# A nanobody against ribosomal protein bS20

Target, bacterial small ribosomal subunit protein bS20: MPNIASAKKRTRQNEKRRLKNQAEKSAIRTQEKKLRALVAEKKLEEAQKAQVQLSSLVDKAAKRNLVHKNAASRKKARTAQLVKKASAPAAT

Starting nanobody, numbered sequentially along the chain: QVQLQESGGGLVQAGGSLRLSCAASGRTSSIDDMGWFRQAPGKEREFVATIRWYDGSTYYTDSVKGRFTISRDNAKNTVYLQMNSLKPDDTAVYYCAATEFGFWRDYEPSDFDYWGQGTQVTVSS

Backbone model:
Amino acid sequence: MPNIASAKKRTRQNEKRRLKNQAEKSAIRTQEKKLRALVAEKKLEEAQKAQVQLSSLVDKAAKRNLVHKNAASRKKARTAQLVKKASAPAAT
Amino acid sequence: QVQLQESGGGLVQAGGSLRLSCAASGRTSSIDDMGWFRQAPGKEREFVATIRWYDGSTYYTDSVKGRFTISRDNAKNTVYLQMNSLKPDDTAVYYCAATEFGFWRDYEPSDFDYWGQGTQVTVSS
Repeated sequence: MPNIASAKKRTRQNEKRRLKNQAEKSAIRTQEKKLRALVAEKKLEEAQKAQVQLSSLVDKAAKRNLVHKNAASRKKARTAQLVKKASAPAAT
Repeated sequence: QVQLQESGGGLVQAGGSLRLSCAASGRTSSIDDMGWFRQAPGKEREFVATIRWYDGSTYYTDSVKGRFTISRDNAKNTVYLQMNSLKPDDTAVYYCAATEFGFWRDYEPSDFDYWGQGTQVTVSS
């Protein structure tokens, strides 16, 4: 029979980690929405700053193993390209 | 929005196989991950498998590794779950799910934005 006290401790640790993870996921989703809104409003200097902040949050999440490293890299590249395309002269 | 439609559920003997399909329609270009959850009677909906839309990376819950295979057909916007060596414990309603923010290592139902209606899988002994 598993130790009741040990199982209870693991349940509370799992819940604390889950809440921290959900808060970090929410912060990243919010920052990407902010970035995309700034790009849509053509506030490109602010969008560049928002993209840097998003990259920092994504890197922090990767260090905590909340995301896979290759997925974090792709998210950063995709959002950097979004800002780059919005800053370029009109495309053909 | 995205609409998801599951098919392929049914009744099967233990040791048998089933293949589930999930067709996505609507604004599918923004989907990062698609996958499967399942819910047995009286239990919480649990993660089964997911596939990353753009590179095909797959992730499985431990209890299905080696028996279930998730795959995709991007031309048809369809994800498949091949379920082999089925056990009575696999009996559940299987739900297709999709998310626009799918780069997480661990998935919970709250991480998914879109859900299908579910398809019943029943494995008899």

All structures and binding effects here are computed predictions, not measurements.

## Step 1

Is it true that R52M/F103Y would leave binding unaffected?

Prediction: Yes, essentially unaffected. In CDR2, position 52 trades a glancing contact with target A71 for one with H68. In CDR3, F103 lies against target V67, A71 and K75, whereas Y103 keeps A71 and adds a backbone hydrogen bond with H68. Gains and losses may cancel. The starting design remains the incumbent.

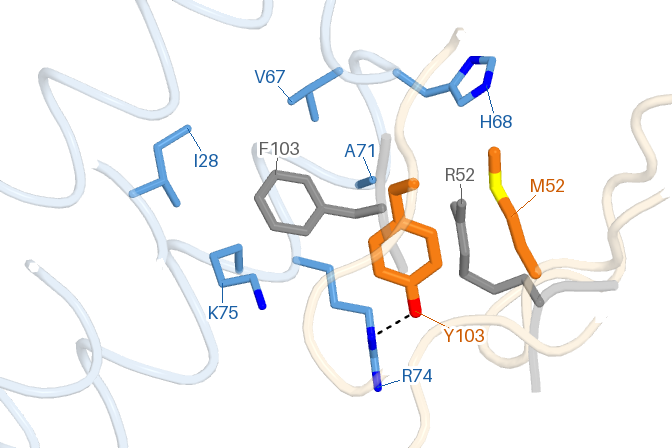
F103Y and R52M near target V67, H68 and A71, with old side chains gray, new ones orange and target residues blue. These views use one predicted model apiece and draw its polar contacts as dashes; only those that persist from model to model count as bonds in the text.

## Step 2

Does D32E/D111N hurt binding?

Prediction: No, it helps. The longer acid at CDR1 position 32 forms salt bridges with target R74 and K75 instead of K75 and R78. In CDR3, N111 replaces a salt bridge to target K25 with a hydrogen bond, and its backbone bonds to R29. Neither mutation can be credited separately, and both enter the new incumbent.

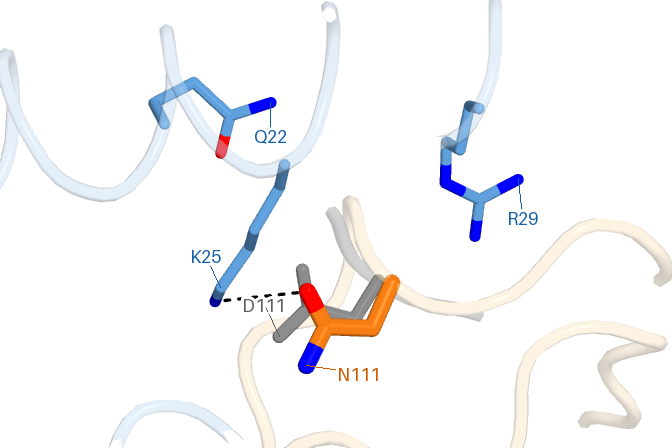
D111N with target Q22, K25 and R29.

## Step 3

Does R52F/W104E/N111D make this a better or a worse binder?

Prediction: A much better binder, in a shifted pose. In CDR3, W104 rests on target K25, I28 and V67, whereas E104 runs along the target's N65–H68 loop, hydrogen bonding to the backbone at L66 and H68. F52 sits against target H68 and A71, which arginine only grazes, and D111 restores the salt bridge to K25.

Each mutation makes the binder's net charge more negative, which plausibly suits this basic target, though their shares are unresolved. All three join the incumbent.

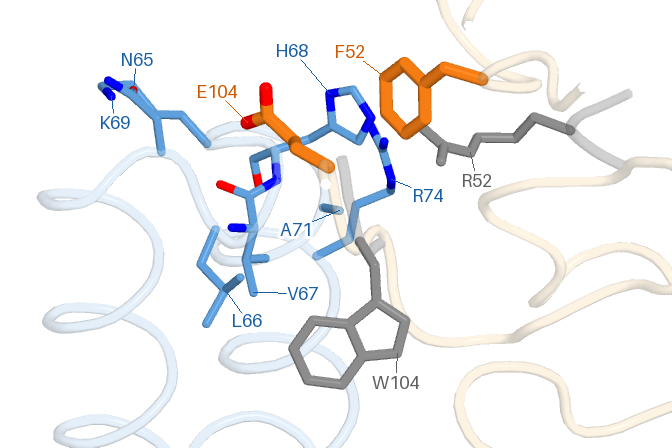
W104E and R52F beside the target's N65–K69 stretch, A71 and R74.

## Step 4

Is G102D/E104A/D111E likely to improve, impair or maintain binding?

Prediction: It likely impairs binding severely. In the incumbent, G102 and E104 bond to the target loop's backbone, and D111 pairs with target K25. The variant cannot be placed reliably, so there are no new contacts to explain the loss or assign it among these CDR3 mutations. The incumbent stands.

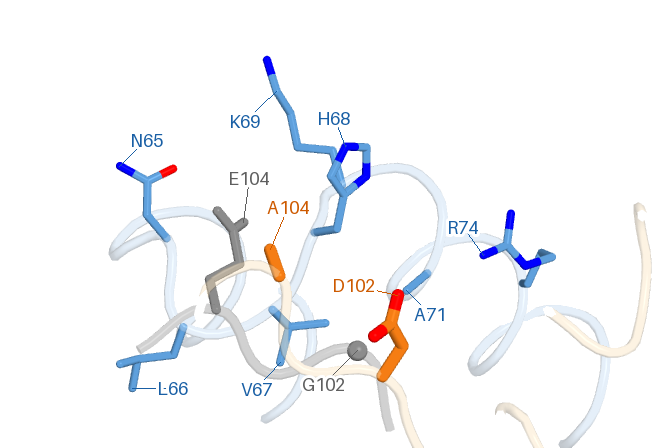
E104A and G102D with target L66, V67 and H68.

## Step 5

With Y54P/D106R/S110D, does the binder hold the target any differently?

Prediction: Yes, it loses much of its hold. CDR3 residue D106 touches target R18 and hydrogen bonds to N21, Q22 and K25, but R106 finds no lasting partner, perhaps repelled by that basic helix. Nearby, D110 loses serine's backbone bond to target R29, while P54 in CDR2 still meets R74. Any of the three could contribute, and none is kept.

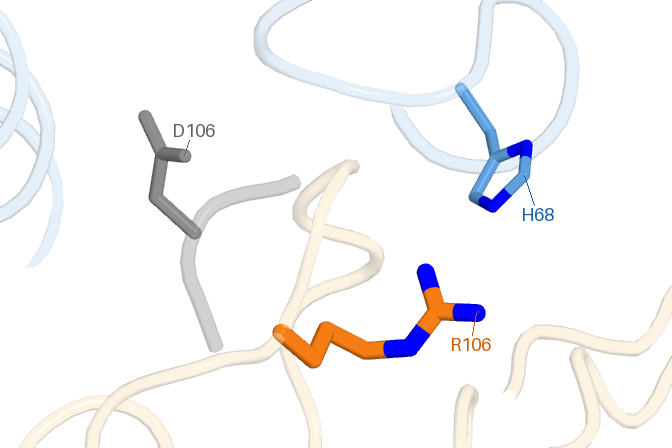
D106R with target H68, the old binder laid onto the new pose.

## Step 6

Is it true that E32D/E104F/R105K would leave binding unaffected?

Prediction: No, binding would drop sharply. The pose shifts, with F104 lying on target K25, I28, L66 and V67 as the starting tryptophan does. K105 takes over the backbone bond with target L66 but lacks arginine's bonds to K25 and the N65 backbone. Binder D32 pairs with target K75 and R78, leaving R74 and A71. This resembles the starting arrangement, which may explain the loss. The incumbent stays.

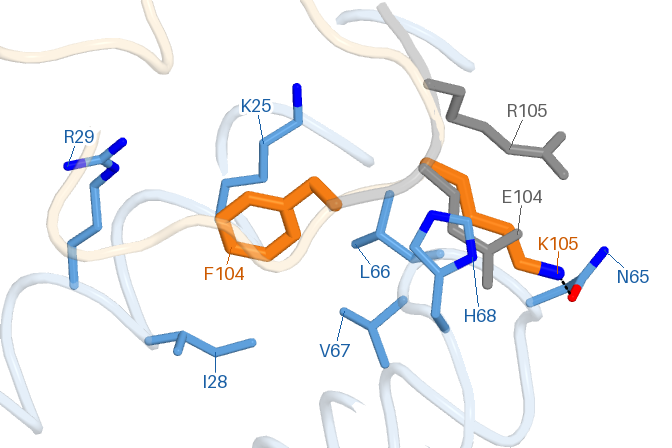
E104F and R105K with target K25, I28 and the N65–H68 loop.

## Step 7

Does S30N hurt binding?

Prediction: No, binding is essentially unchanged. In CDR1, S30 only brushes target R78, while N30 lies against it and forms a hydrogen bond. An exposed bond may gain little over bonding to water. The incumbent keeps S30.

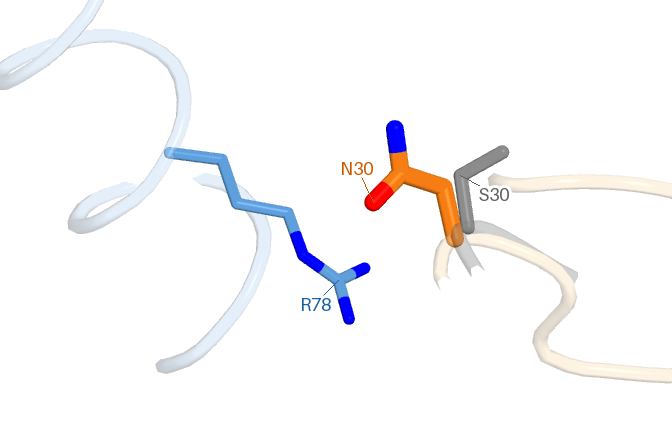
S30N with target R78.

## Step 8

Does Y54M make a better or a worse binder?

Prediction: Neither; it stays comparable. Tyrosine and methionine both rest against target R74, suggesting that this CDR2 contact needs no aromatic ring. The incumbent retains Y54.

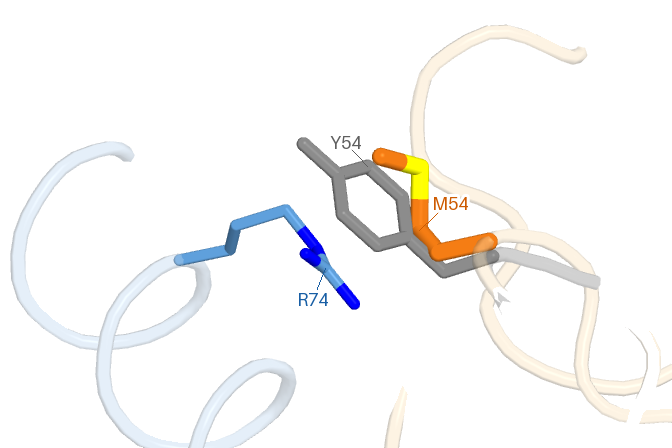
Y54M with target R74.

## Step 9

Estimate whether E104L improves, impairs or maintains binding.

Prediction: It likely impairs binding greatly. L104 touches only target K25, giving up all of glutamate's contacts with the N65–H68 loop. The pose shifts, and binder E32 loses target A71 and R74. Leucine's side chain cannot hydrogen bond to the H68 backbone, and neither can the alanine or phenylalanine tried earlier, so glutamate probably anchors this pose. E104 stays.

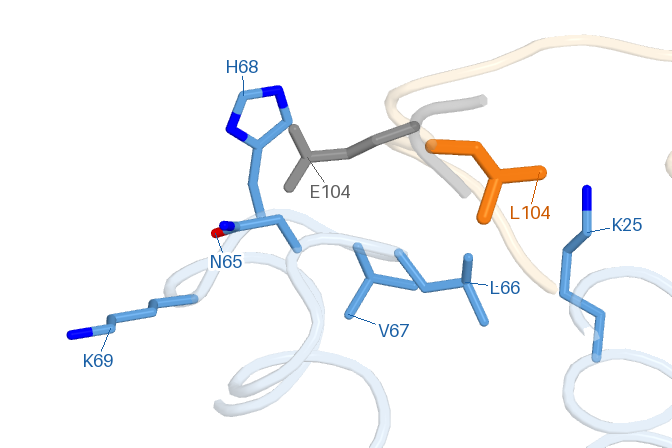
E104L with target K25 and the N65–K69 stretch.

## Step 10

If we swap in F52L, does the binder hold on any differently?

Prediction: Yes, it holds on better. F52 contacts target H68 and A71, and L52 only H68. Binder S110 also loses its backbone bond to target R29. The contacts do not explain the gain, though a smaller hydrophobic side chain may fit more easily here. L52 joins the incumbent.

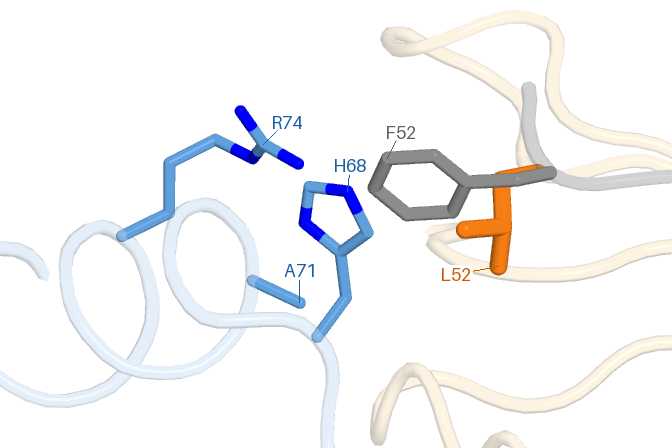
F52L with target H68, A71 and R74.

## Step 11

Is it true that F101V would leave binding unaffected?

Prediction: No, binding would drop. In CDR3, F101 spans target I28, R29, E32 and K75, while valine reaches only I28. The large ring probably buries surface across two helices that a short side chain cannot cover. The incumbent keeps F101.

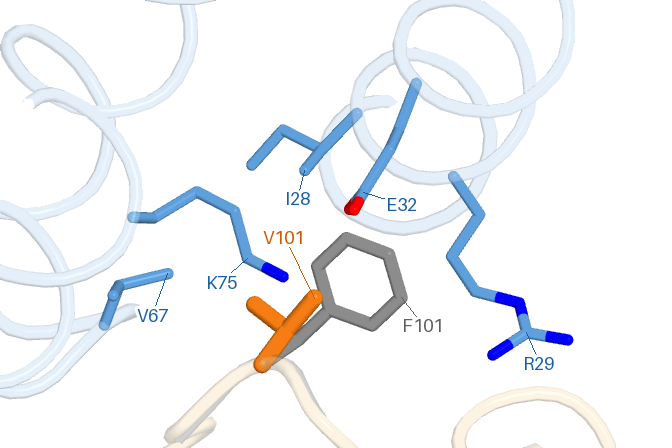
F101V with target I28, R29, E32 and K75.

## Step 12

Does G102A/R105S hurt binding?

Prediction: Yes, it hurts badly. S105 keeps the backbone bond to target K25 but loses arginine's hydrogen bond to the N65 backbone. A102 preserves glycine's backbone bond with target H68 and adds contact there. The shorter reach at 105 or a less flexible backbone at 102 could be responsible. Neither mutation is kept.

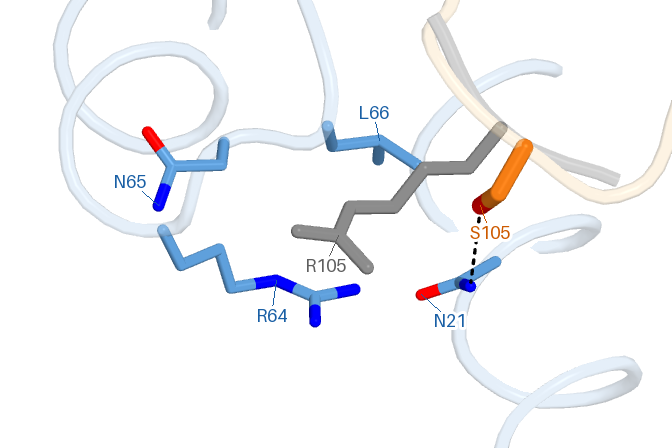
R105S with target N21, R64, N65 and L66.

## Step 13

Does R105D yield a better or a worse binder?

Prediction: A far worse binder. D105 gains a salt bridge with target K25 but loses the bond to the N65 backbone, and neighboring binder D106 lets go of target R18, N21 and K25. Arginine's long hydrogen-bond donor seems to help position CDR3, which matters more here than matching the target's charge. R105 stays.

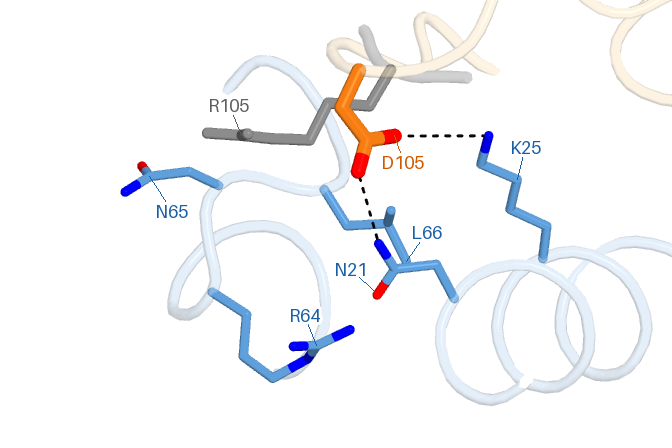
R105D with target N21, K25 and N65.

## Step 14

Is D55N/G102A likely to improve, impair or maintain binding?

Prediction: It likely impairs binding heavily. In CDR2, D55 touches target H68, hydrogen bonds to N70 and pairs with R74, whereas N55 makes no persistent contact. A102 loses the backbone bond with target H68 and merely skims V67, H68 and A71. This pair alone cannot show which loss matters more. The incumbent is unchanged.

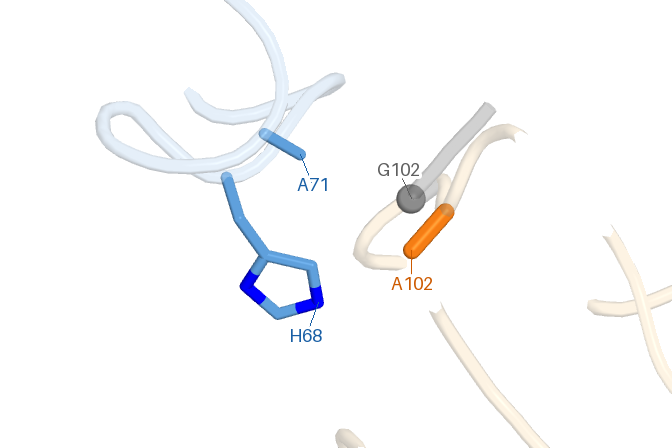
G102A with target H68 and A71.

## Step 15

With L52F/R105D, does the binder hold on any differently?

Prediction: Yes, its hold is much weaker. F52 touches target H68 just as leucine does. D105 pairs with target K25 and touches L66, but the N65 backbone bond again disappears, along with binder D106's contacts to target R18 and N21. R105D alone causes a large modelled loss, so it probably dominates here. The incumbent stands.

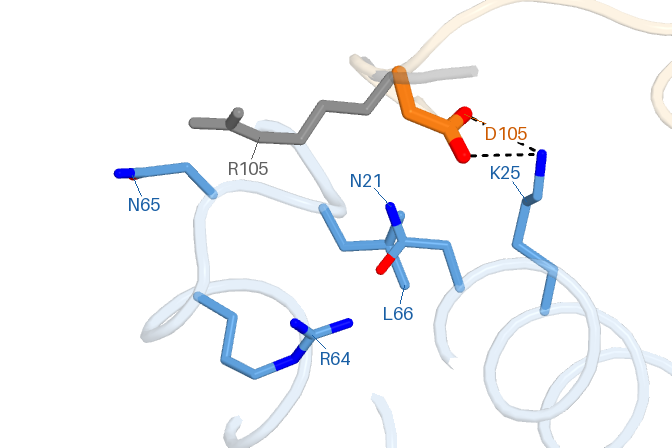
R105D with target K25, N65 and L66.

## Step 16

Is it true that D55A would leave binding unaffected?

Prediction: Yes, essentially unaffected. A55 still touches target H68, although the hydrogen bond to N70 and salt bridge with R74 are gone. Those bonds seem dispensable, perhaps because binder E32 also pairs with target R74. This casts suspicion on G102A in step 14, without proving it responsible. The incumbent keeps D55.

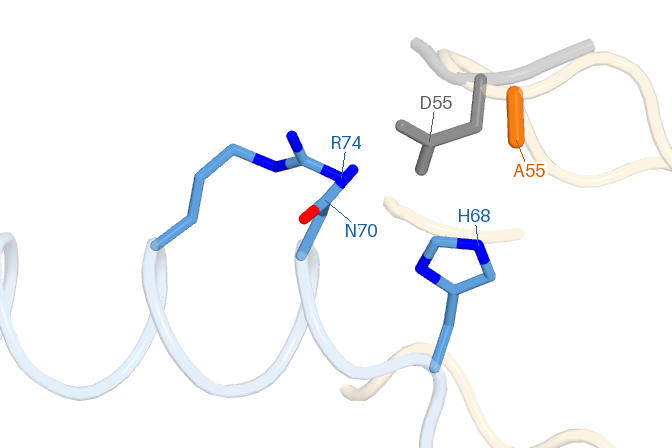
D55A with target H68, N70 and R74.

## Step 17

Does Y54E/F103Y hurt binding?

Prediction: Yes, it hurts a great deal. E54 rests against target R74 as tyrosine does, without forming a salt bridge. Y103 keeps target K25 and V67 but loses R29. F103Y is part of a neutral pair in step 1, but that precedes the pose shift. These modest contact changes neither explain so large a loss nor single out one mutation. Both are discarded.

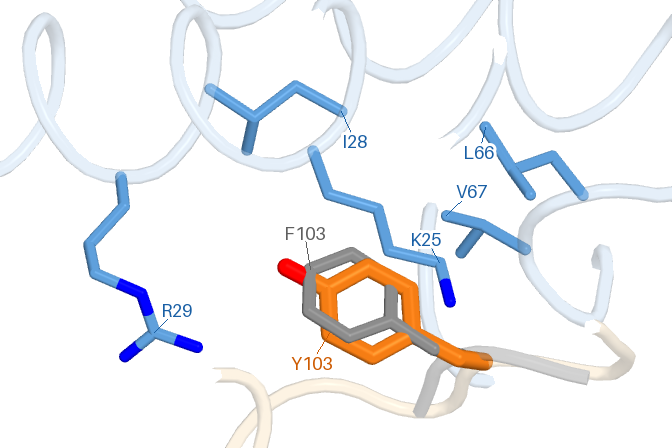
F103Y with target K25, R29 and V67.

## Step 18

Does D55S make a better or a worse binder?

Prediction: Neither; it stays comparable. S55 gives up the bonds to target N70 and R74 and only grazes H68. As with alanine, this suggests that aspartate's contacts add little overall. The incumbent stays.

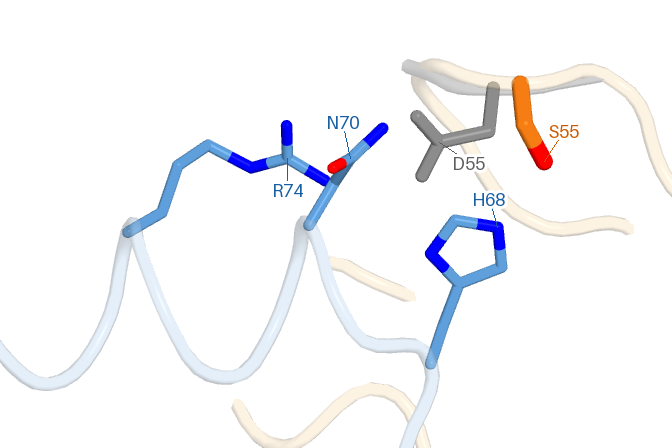
D55S with target H68, N70 and R74.

## The best design

The incumbent from step 10 is best overall, with a confidently modelled interface and far better predicted binding than the start. It carries D32E/R52L/W104E, position 111 having returned to aspartate.

Its sequence: QVQLQESGGGLVQAGGSLRLSCAASGRTSSIEDMGWFRQAPGKEREFVATILWYDGSTYYTDSVKGRFTISRDNAKNTVYLQMNSLKPDDTAVYYCAATEFGFERDYEPSDFDYWGQGTQVTVSS

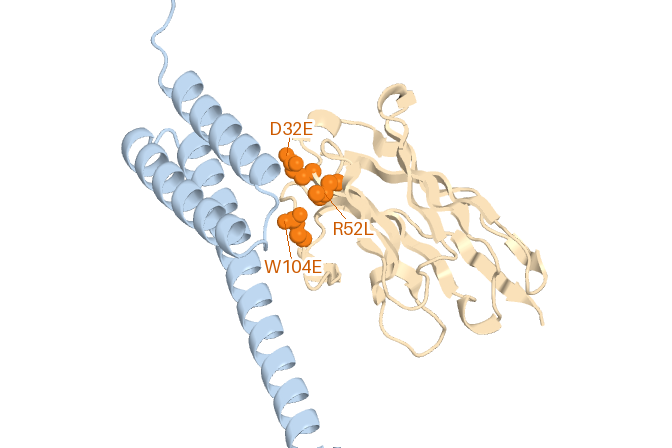
The final complex, with the target pale blue, the binder pale orange and side chains that differ from the start as orange spheres.

## What this target wants

The predictions favor a CDR3 that hydrogen bonds to the backbone of the target's N65–H68 loop, using glutamate at 104 and arginine at 105. They also favor a large aromatic at 101, spanning target I28, R29, E32 and K75, and leucine over phenylalanine at 52, against target H68. G102 and F103 look worth keeping, although neither is changed alone.

Around this core, the best design places acids on the basic helices: binder E32 at target R74 and R78, D106 near R18 and N21, D111 at K25 and D113 at R29. Their individual worth is untested. Binder positions 30, 54 and 55 are more forgiving, accepting asparagine, methionine, and alanine or serine, respectively.

The predictions argue against a hydrophobic residue at 104, a small one at 101 and an acid at 105, and less firmly against arginine at 106 or anything larger than glycine at 102. Even on so positive a target, a new salt bridge is not expected to help if it costs the bonds that hold CDR3 in place.